# Editing a nanobody against a bacterial HEPN domain protein

The target was a bacterial HEPN domain-containing protein: MKDEAKTWLDQAEESLKDAEFLYNGSRYSMAVYCCHQALEKLLKGCIVQFANQLPPKSHNLDALARQTTLKFPEIWLEDLAEITRHFWRVRYPDFQRFVYTSKESVEPTYSKTQEVFIWIKQQLPH

The starting binder was a nanobody (VHH) of 113 residues: DVQLQASGGGSVQAGGSLRLSCVASQNVSTLAITGWYRQVPGSQRERVALIVAGDPVYAGSVEGRFTISRDNAKNSIYLQMNNLKPEDSAVYYCRALRGRYYWGQGTQVTVSS

This is the structural model for those sequences.
């Protein structure tokens, strides 16, 4: 694995572990924020590793995924777009107070993040 | 970017207390997530306590015994560790998030039976 891609992976894993910790600690809006950050960093690592390019300064997960040259299931590109919307929403107090209030409200995002993260990580060389 | 300096480690008997301090080079109020991690040699680092949007979150193994706090005026993050157990012996690290994660140097905590 390229050194820069490894650095992105290490940062992504820290974000994923924070997401798990915050999810189990009932900090749902920040858990979702960390879900997005984990995937963003991982996809940027894949752009370095597989496309040999500098990753763009973008928070759009579906756009980043298209730049990796990896073949994602089409439904996952829609899921990544949805997770990207959570990144923006969690910054607003109304969403924090009325949307991200329970395990049920965030569990689909959390579970999808772990599924996609594991699959992407399996594509990376050792 | 963010420099963190941890201190306050030491040796204590089981049941004792220690207070760890972490001084940040950036205003701690601008850091999205701050907190404390620990590592026993040969193991992965584990989360001990985080402050997220002003609210603390604890690992189950330390809840009720450890208290994390932030002092914006002193640009510092603290970990008050009470009722220490031998299994709390580790190198303790502070960490902060500002775009990416930054780590402080470790401070050794040793709890003897």
């Amino acid at each position: 694995m390229k050194d820069e891609a490894k650095t992105w992976l290490d940062q992504a894993e820290e974000s994923l572990k924070d997401a798990e910790f915050l999810y189990n600690g009932s900090r749902y809006s920040m858990a979702v924020y960390c879900c997005h950050q984990a995937l963003e960093k991982l996809l940027k690592g894949c752009i370095v590793q597989f496309a040999n390019q500098l990753p763009p300064k973008s928070h759009n997960l579906d756009a980043l995924a298209r730049q990796t040259t990896l073949k994602f299931p089409e439904i996952w590109l829609e899921d990544l777009a949805e997770i990207t919307r959570h990144f923006w929403r969690v910054r607003y107090p109304d969403f924090q107070r009325f949307v991200y209030t329970s395990k049920e409200s965030v569990e689909p995002t959390y579970s999808k993040t772990q599924e996609v993260f594991i699959w992407i990580k399996q594509q990376l060389p050792h | 970017d963010v420099q963190l300096q941890a201190s306050g480690g030491g040796s204590v008997q089981a049941g004792g207390s220690l207070r760890l301090s972490c001084v940040a080079s950036q205003n701690v109020s601008t850091l999205a997530i701050t907190g404390w991690y620990r590592q026993v040699p040969g193991s992965q680092r584990e989360r001990v306590a985080l402050i997220v949007a002003g609210d603390p979150v604890y690992a189950g193994s330390v809840e009720g015994r450890f208290t994390i706090s932030r002092d914006n005026a002193k640009n510092s993050i603290y970990l008050q560790m009470n009722n220490l157990k031998p299994e709390d012996s580790a190198v303790y690290y502070c960490r902060a998030l500002r775009g990416r994660y930054y780590w402080g140097q470790g401070t050794q905590v040793t709890v003897s039976s």

The site was mostly helical. On the target, acidic E14 and D18 lay beside a hydrophobic surface formed by F21, L22, M30 and Y33, with R27 on a loop and K41, V90, R91 and Q96 nearby. The binder's R47 and R95 formed salt bridges with the acidic pair, while its CDR2 lay against the hydrophobic surface.

Numbering is sequential along each chain and follows no antibody scheme. All structures and binding effects described here were computed, not measured.

## 1. P56A/Y101I

In CDR2, P56 made a backbone hydrogen bond to target R27. In CDR3, Y101 lay along target Q11, E14, S15 and D18, hydrogen bonding to all but E14. With P56A/Y101I in place, the binder was predicted to underperform the starting design, which remained the running best. A56 kept the backbone bond, while I101 merely rested against target Q11 and E14, so losing the tyrosine was the likelier cause.

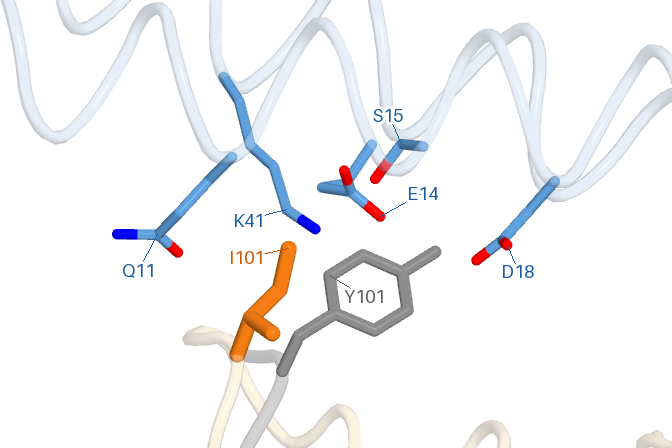
Y101I beside target Q11, E14, S15 and D18, with the old side chain gray, the new one orange and target residues blue. These views use one predicted model apiece and draw its polar contacts as dashes; the discussion ignores those that don't recur across predictions.

## 2. D55W/Y101R

This variant replaced Y101 again, along with D55, a CDR2 residue that grazed target R27. The predicted result was a loss in affinity. The binder shifted, W55 found no steady partner, R101 only brushed target D10, and framework Y37 lost its hydrogen bond to target D18. Arginine apparently could not stand in for the ring, even near acidic residues.

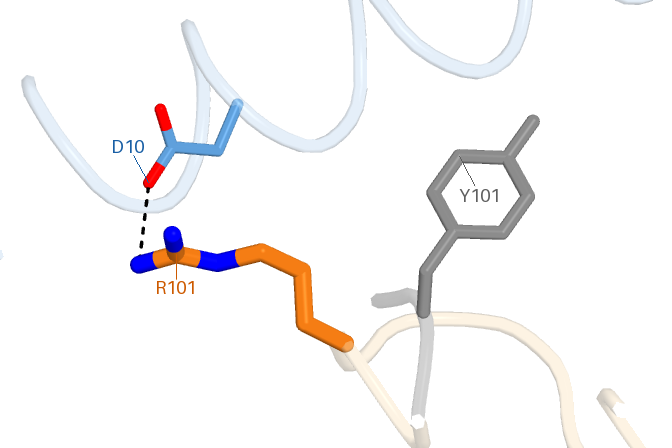
Y101R near target D10, with the old binder overlaid on the new pose.

## 3. L50N

L50, in CDR2, rested against target F21. Introducing L50N was predicted to weaken binding greatly. The binder could no longer be placed reliably, suggesting that a polar amide was a poor substitute for leucine against this aromatic ring.

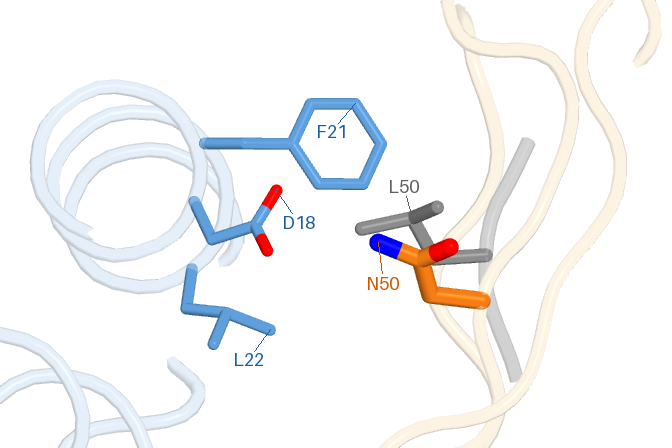
L50N beside target D18, F21 and L22.

## 4. L97W

L97, in CDR3, lightly touched target Y33 and K41. The L97W variant was expected to bind far less avidly than the running best. No dependable binding arrangement emerged, perhaps because the large indole had too little room.

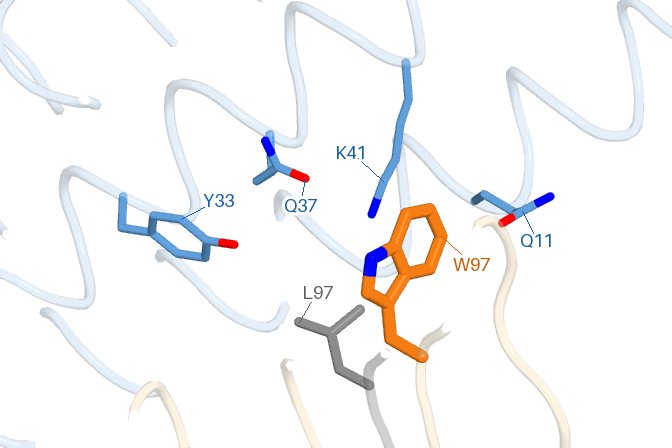
L97W near target Y33, Q37 and K41.

## 5. P56A/V57E

P56 bonded to target R27 through the backbone, and its neighbor V57 leaned on target F21 and R27. The variant's modelled grip was much looser than before. Yet A56 kept the bond, and E57 kept valine's partners while adding target G25 and a salt bridge to R27. These contacts did not explain the loss.

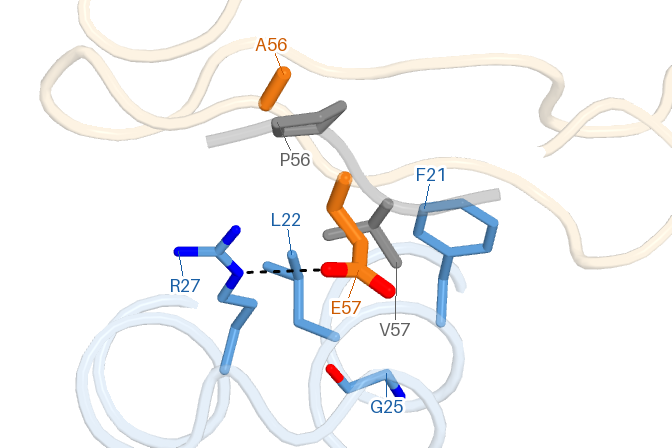
V57E and P56A beside target F21, G25 and R27.

## 6. L50Y/D55Y

Tyrosines replaced L50, which sat on target F21, and D55, at the edge of target R27. The computed outcome for engagement was a large loss. The binder had no clear placement. Crowding at position 50 was plausible, though the edits were not separated.

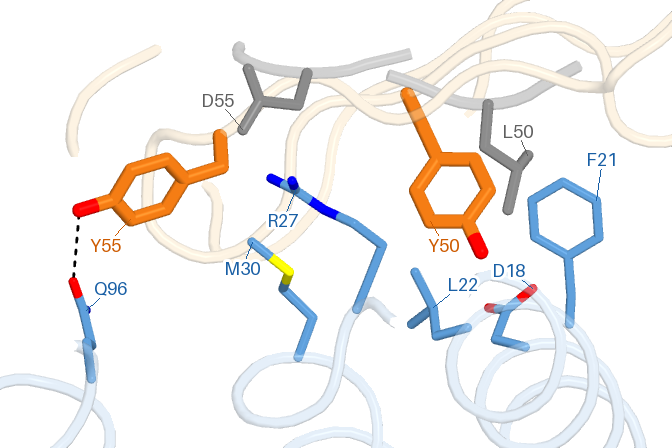
L50Y and D55Y near target F21, L22, R27 and M30.

## 7. D55M

Here D55, with its faint contact to target R27, was changed alone. With D55M in place, the binder was predicted to match the running best, and the edit was not kept. Methionine also just skimmed R27, so the acidic charge seemed to contribute little.

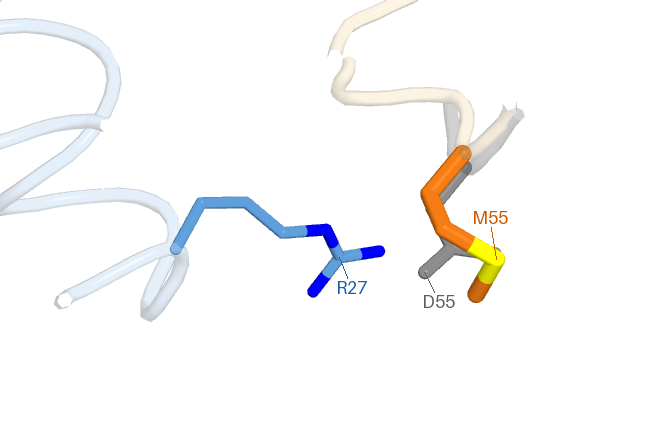
D55M beside target R27.

## 8. L50K/P56V

These edits replaced L50, against target F21, and P56, backbone-bonded to target R27. The prediction was a large loss in affinity. The binder adopted a different pose, with K50 salt-bridged to target E14 and D18 and V56 lacking a stable contact. The acids may have drawn the lysine away from the hydrophobic surface.

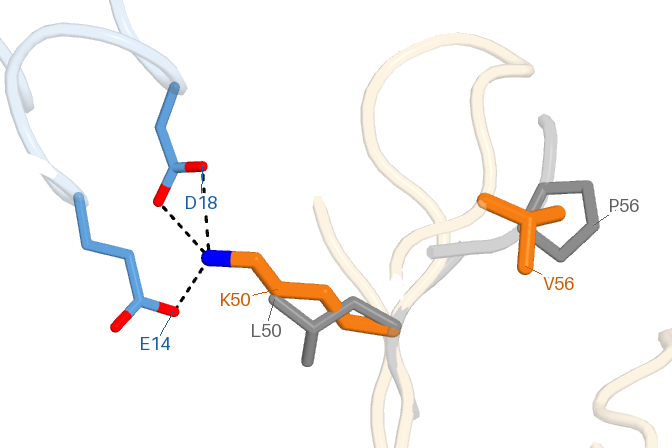
L50K and P56V with target E14 and D18, the old binder overlaid on the new pose.

## 9. V52W/L97E

V52, in CDR2, touched target L22 and M30, while L97 scarcely reached target Y33 and K41. Introducing V52W/L97E was predicted to improve binding, and this variant became the running best. W52 spread across target M30, Y33, V90 and R91. E97 lay against target Y33, hydrogen bonded to it and formed a salt bridge with K41. Binder A32 and I33 also settled onto target Y33, and L50 reached target D18. Both broader packing and charge pairing could have helped.

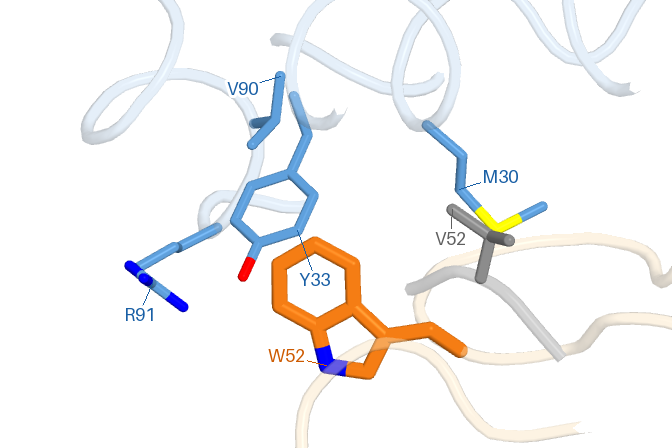
V52W among target M30, Y33, V90 and R91, with the old binder overlaid on the new pose.

## 10. L50R/R95H

L50 now contacted target D18, F21 and L22, and R95, in CDR3, paired with target E14 and D18. This variant was expected to bind far less avidly than the running best. No reliable pose remained, probably because a hydrophobic contact and a charged anchor were disturbed together.

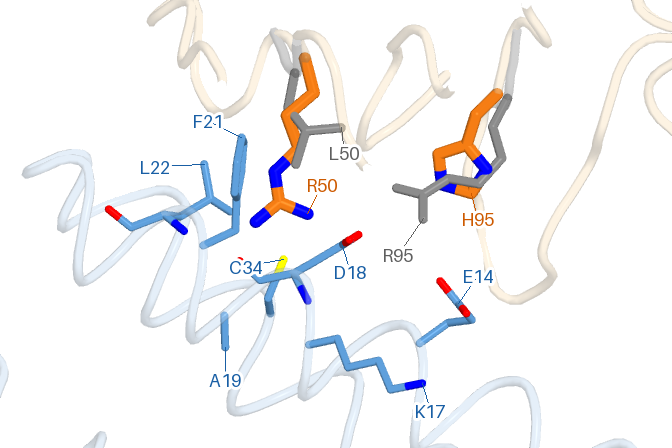
L50R and R95H near target E14, D18, F21 and L22, with the variant overlaid on the earlier pose.

## 11. D55Y/Y101F

D55 by now lay against target R27 and made a backbone hydrogen bond to it, while Y101 still hydrogen bonded to target Q11, S15 and D18. The variant's predicted grip was no tighter or looser than before, and neither edit was kept. Y55 made only glancing contacts. F101 lost the bonds to target S15 and D18 but retained the packing and the backbone bond to Q11, suggesting that the ring mattered more than its hydroxyl.

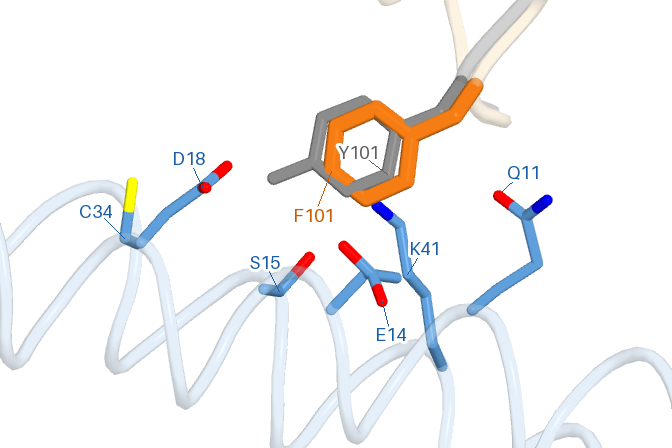
Y101F beside target Q11, E14, S15 and D18.

## 12. I33V/D55L

The binder's I33, in CDR1, pressed against target Y33 and C34, and D55 held target R27. The computed outcome for engagement was a loss. V33 no longer reached target C34, L55 gave up the backbone bond, and L50 and W52 lost contact with target D18 and R91, respectively. Looser packing was a likely cause, though neither edit could be singled out.

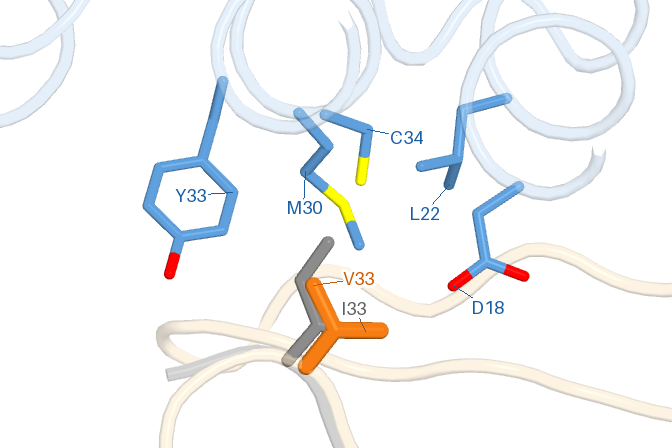
I33V near target M30, Y33 and C34.

## 13. P56L/Y101R

P56 still bonded to target R27, and Y101 covered target Q11, E14 and S15. With P56L/Y101R in place, the binder was predicted to fall far short of the running best. It found no convincing placement. This again fitted a need for a ring at position 101, although P56L may have contributed.

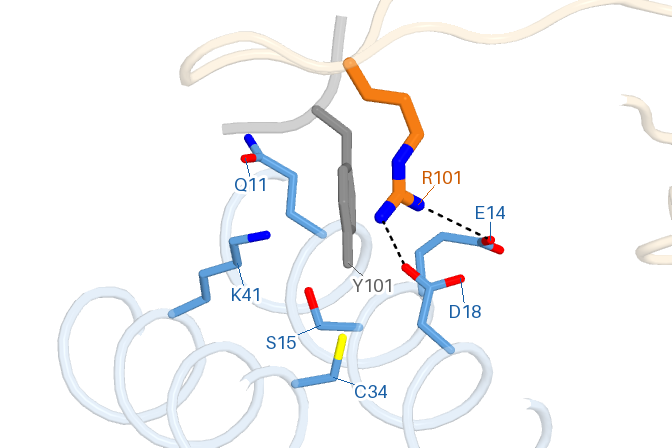
Y101R beside target Q11, E14, S15 and D18.

## 14. W52M/G99Q

W52 spanned target M30, Y33, V90 and R91, while G99, in CDR3, brushed target Q37 and K41. The prediction pointed to lower affinity. M52 reached only target M30 and Y33, Q99 merely grazed target K41, and E97 stopped packing against target Y33. Methionine probably lacked the breadth of the indole.

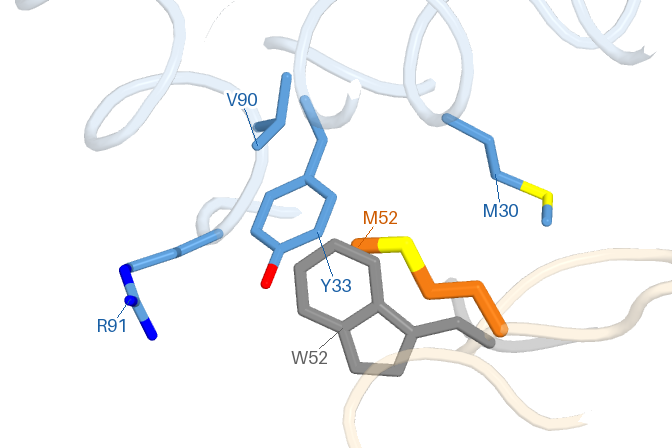
W52M among target M30, Y33, V90 and R91.

## 15. A53F/V57G

A53, in CDR2, hardly reached target S29, M30 and Q96, whereas V57 lay against target F21, L22, G25 and R27. Introducing A53F/V57G was predicted to improve binding, and both edits joined the running best. F53 packed against target S29, M30, V90 and Q96, and G57 kept only faint contacts. Binder E63 gained a salt bridge to target R27 as D55 lost its backbone bond there, and W52 left target M30. Either the new packing or glycine's flexibility could have been responsible.

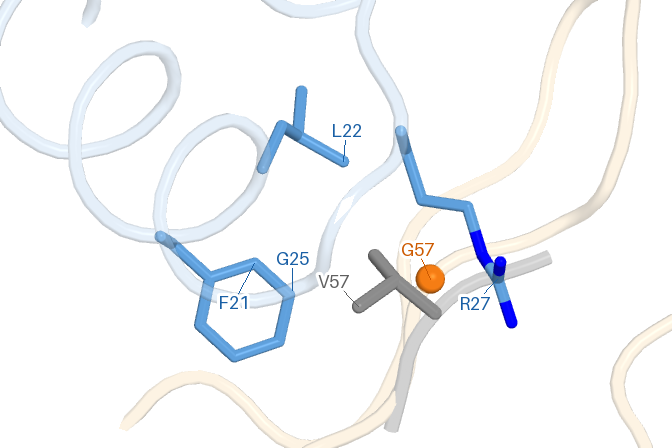
V57G beside target F21, L22, G25 and R27.

## 16. R95S/R100G

R95 formed salt bridges with target E14 and D18, while R100, also in CDR3, only skimmed target T7 and Q11. The variant's modelled grip was much looser than before. S95 had no steady partner, and Y101 lost its hydrogen bond to target S15. Since R100 had touched so little, the missing salt bridges were the likelier cause.

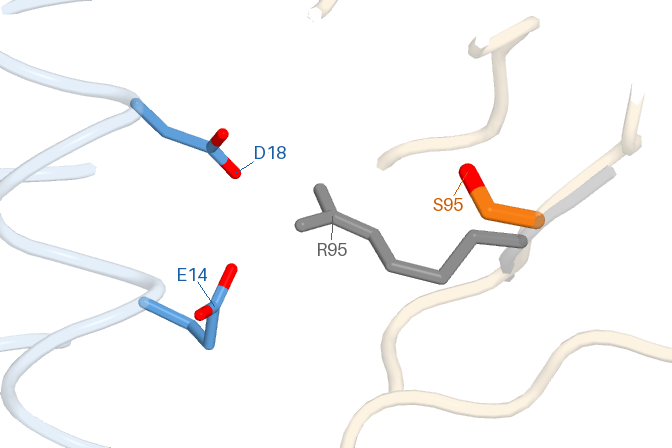
R95S opposite target E14 and D18.

## 17. F53Y

F53 sat against target S29, M30, V90 and Q96. The F53Y variant was expected to bind less avidly than the running best. Y53 traded that packing for hydrogen bonds to target R91, and binder E63 lost its salt bridge to target R27. Accommodating the hydroxyl may have pulled the ring out of place.

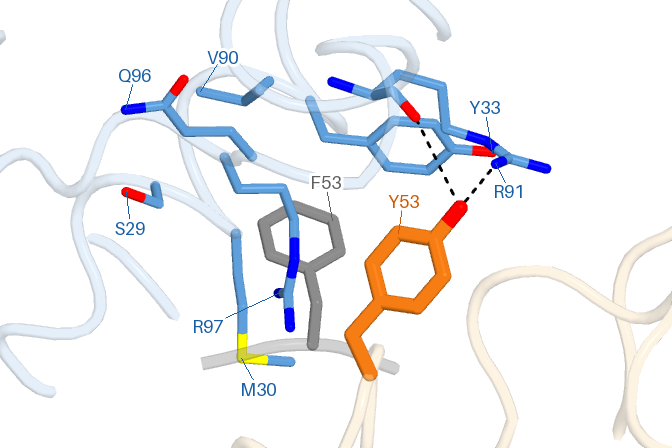
F53Y near target S29, M30, V90, R91 and Q96.

## 18. I51N/D55E

I51, in CDR2, made only slight contact with target M30, and D55 rested on target R27. The computed outcome for engagement was a large loss. N51 had no lasting contact, E55 moved to target M30, F53 left target M30 and V90, and E97 lost its hydrogen bond to target Y33. Isoleucine may have supported CDR2 from within the nanobody, a role poorly suited to asparagine.

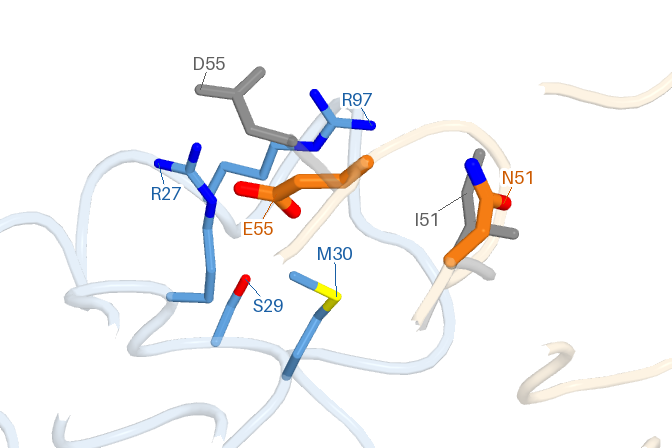
D55E and I51N near target R27, S29 and M30.

## 19. F53T

This edit put a small polar residue where F53 had covered target S29, M30, V90 and Q96. With F53T in place, the binder was predicted to outperform the running best, and the edit was kept. T53 hydrogen bonded to target Q96 and W52 packed against target V90, although binder A59 and E63 lost their contacts with target F21 and R27. Unlike tyrosine, threonine perhaps offered a hydrogen bond without having to fit a bulky ring.

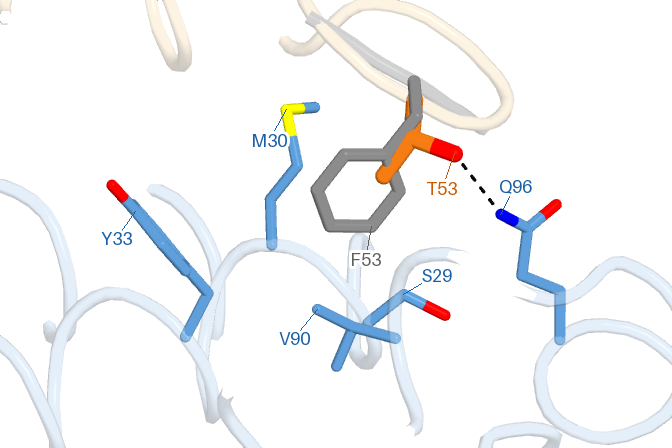
F53T near target S29, M30, V90 and Q96.

## The final design and what the target favored

The best design carried V52W/A53T/V57G/L97E and was predicted to bind far better than the start: DVQLQASGGGSVQAGGSLRLSCVASQNVSTLAITGWYRQVPGSQRERVALIWTGDPGYAGSVEGRFTISRDNAKNSIYLQMNNLKPEDSAVYYCRAERGRYYWGQGTQVTVSS

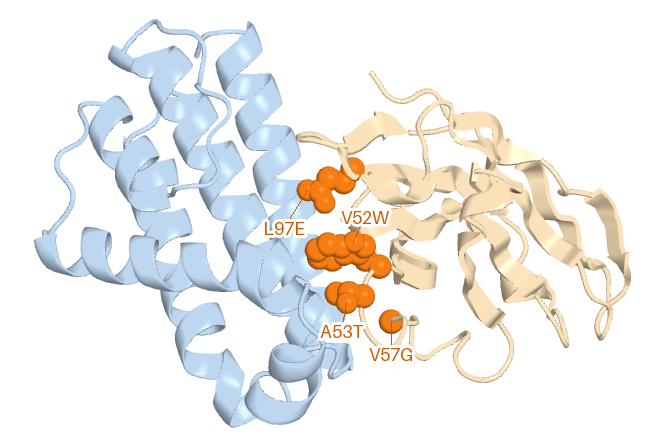
The final complex, with the target pale blue, the binder pale orange and side chains changed from the start as orange spheres.

The predictions favored keeping the binder's R47 and R95 opposite target E14 and D18, supported by Y37, although R47 and Y37 were never edited. They also favored leucine at position 50 against target F21 and an aromatic ring at 101 along target Q11, E14 and S15. Around target Y33, they favored isoleucine at 33, a broad tryptophan at 52 and a glutamate at 97 that reached target K41, though these were judged only in paired edits. At 53, threonine bonded to target Q96 did better than either ring. Position 55 tolerated some substitutions, and glycine was acceptable at 57.

The predictions disfavored polar, charged or bulky replacements for L50, tryptophan at 97, tyrosine at 53, and variants that removed R95, I51, P56 or the ring at 101. New salt bridges from positions 50 and 57 accompanied large predicted losses, so an added charge pair was not enough reason to keep an edit.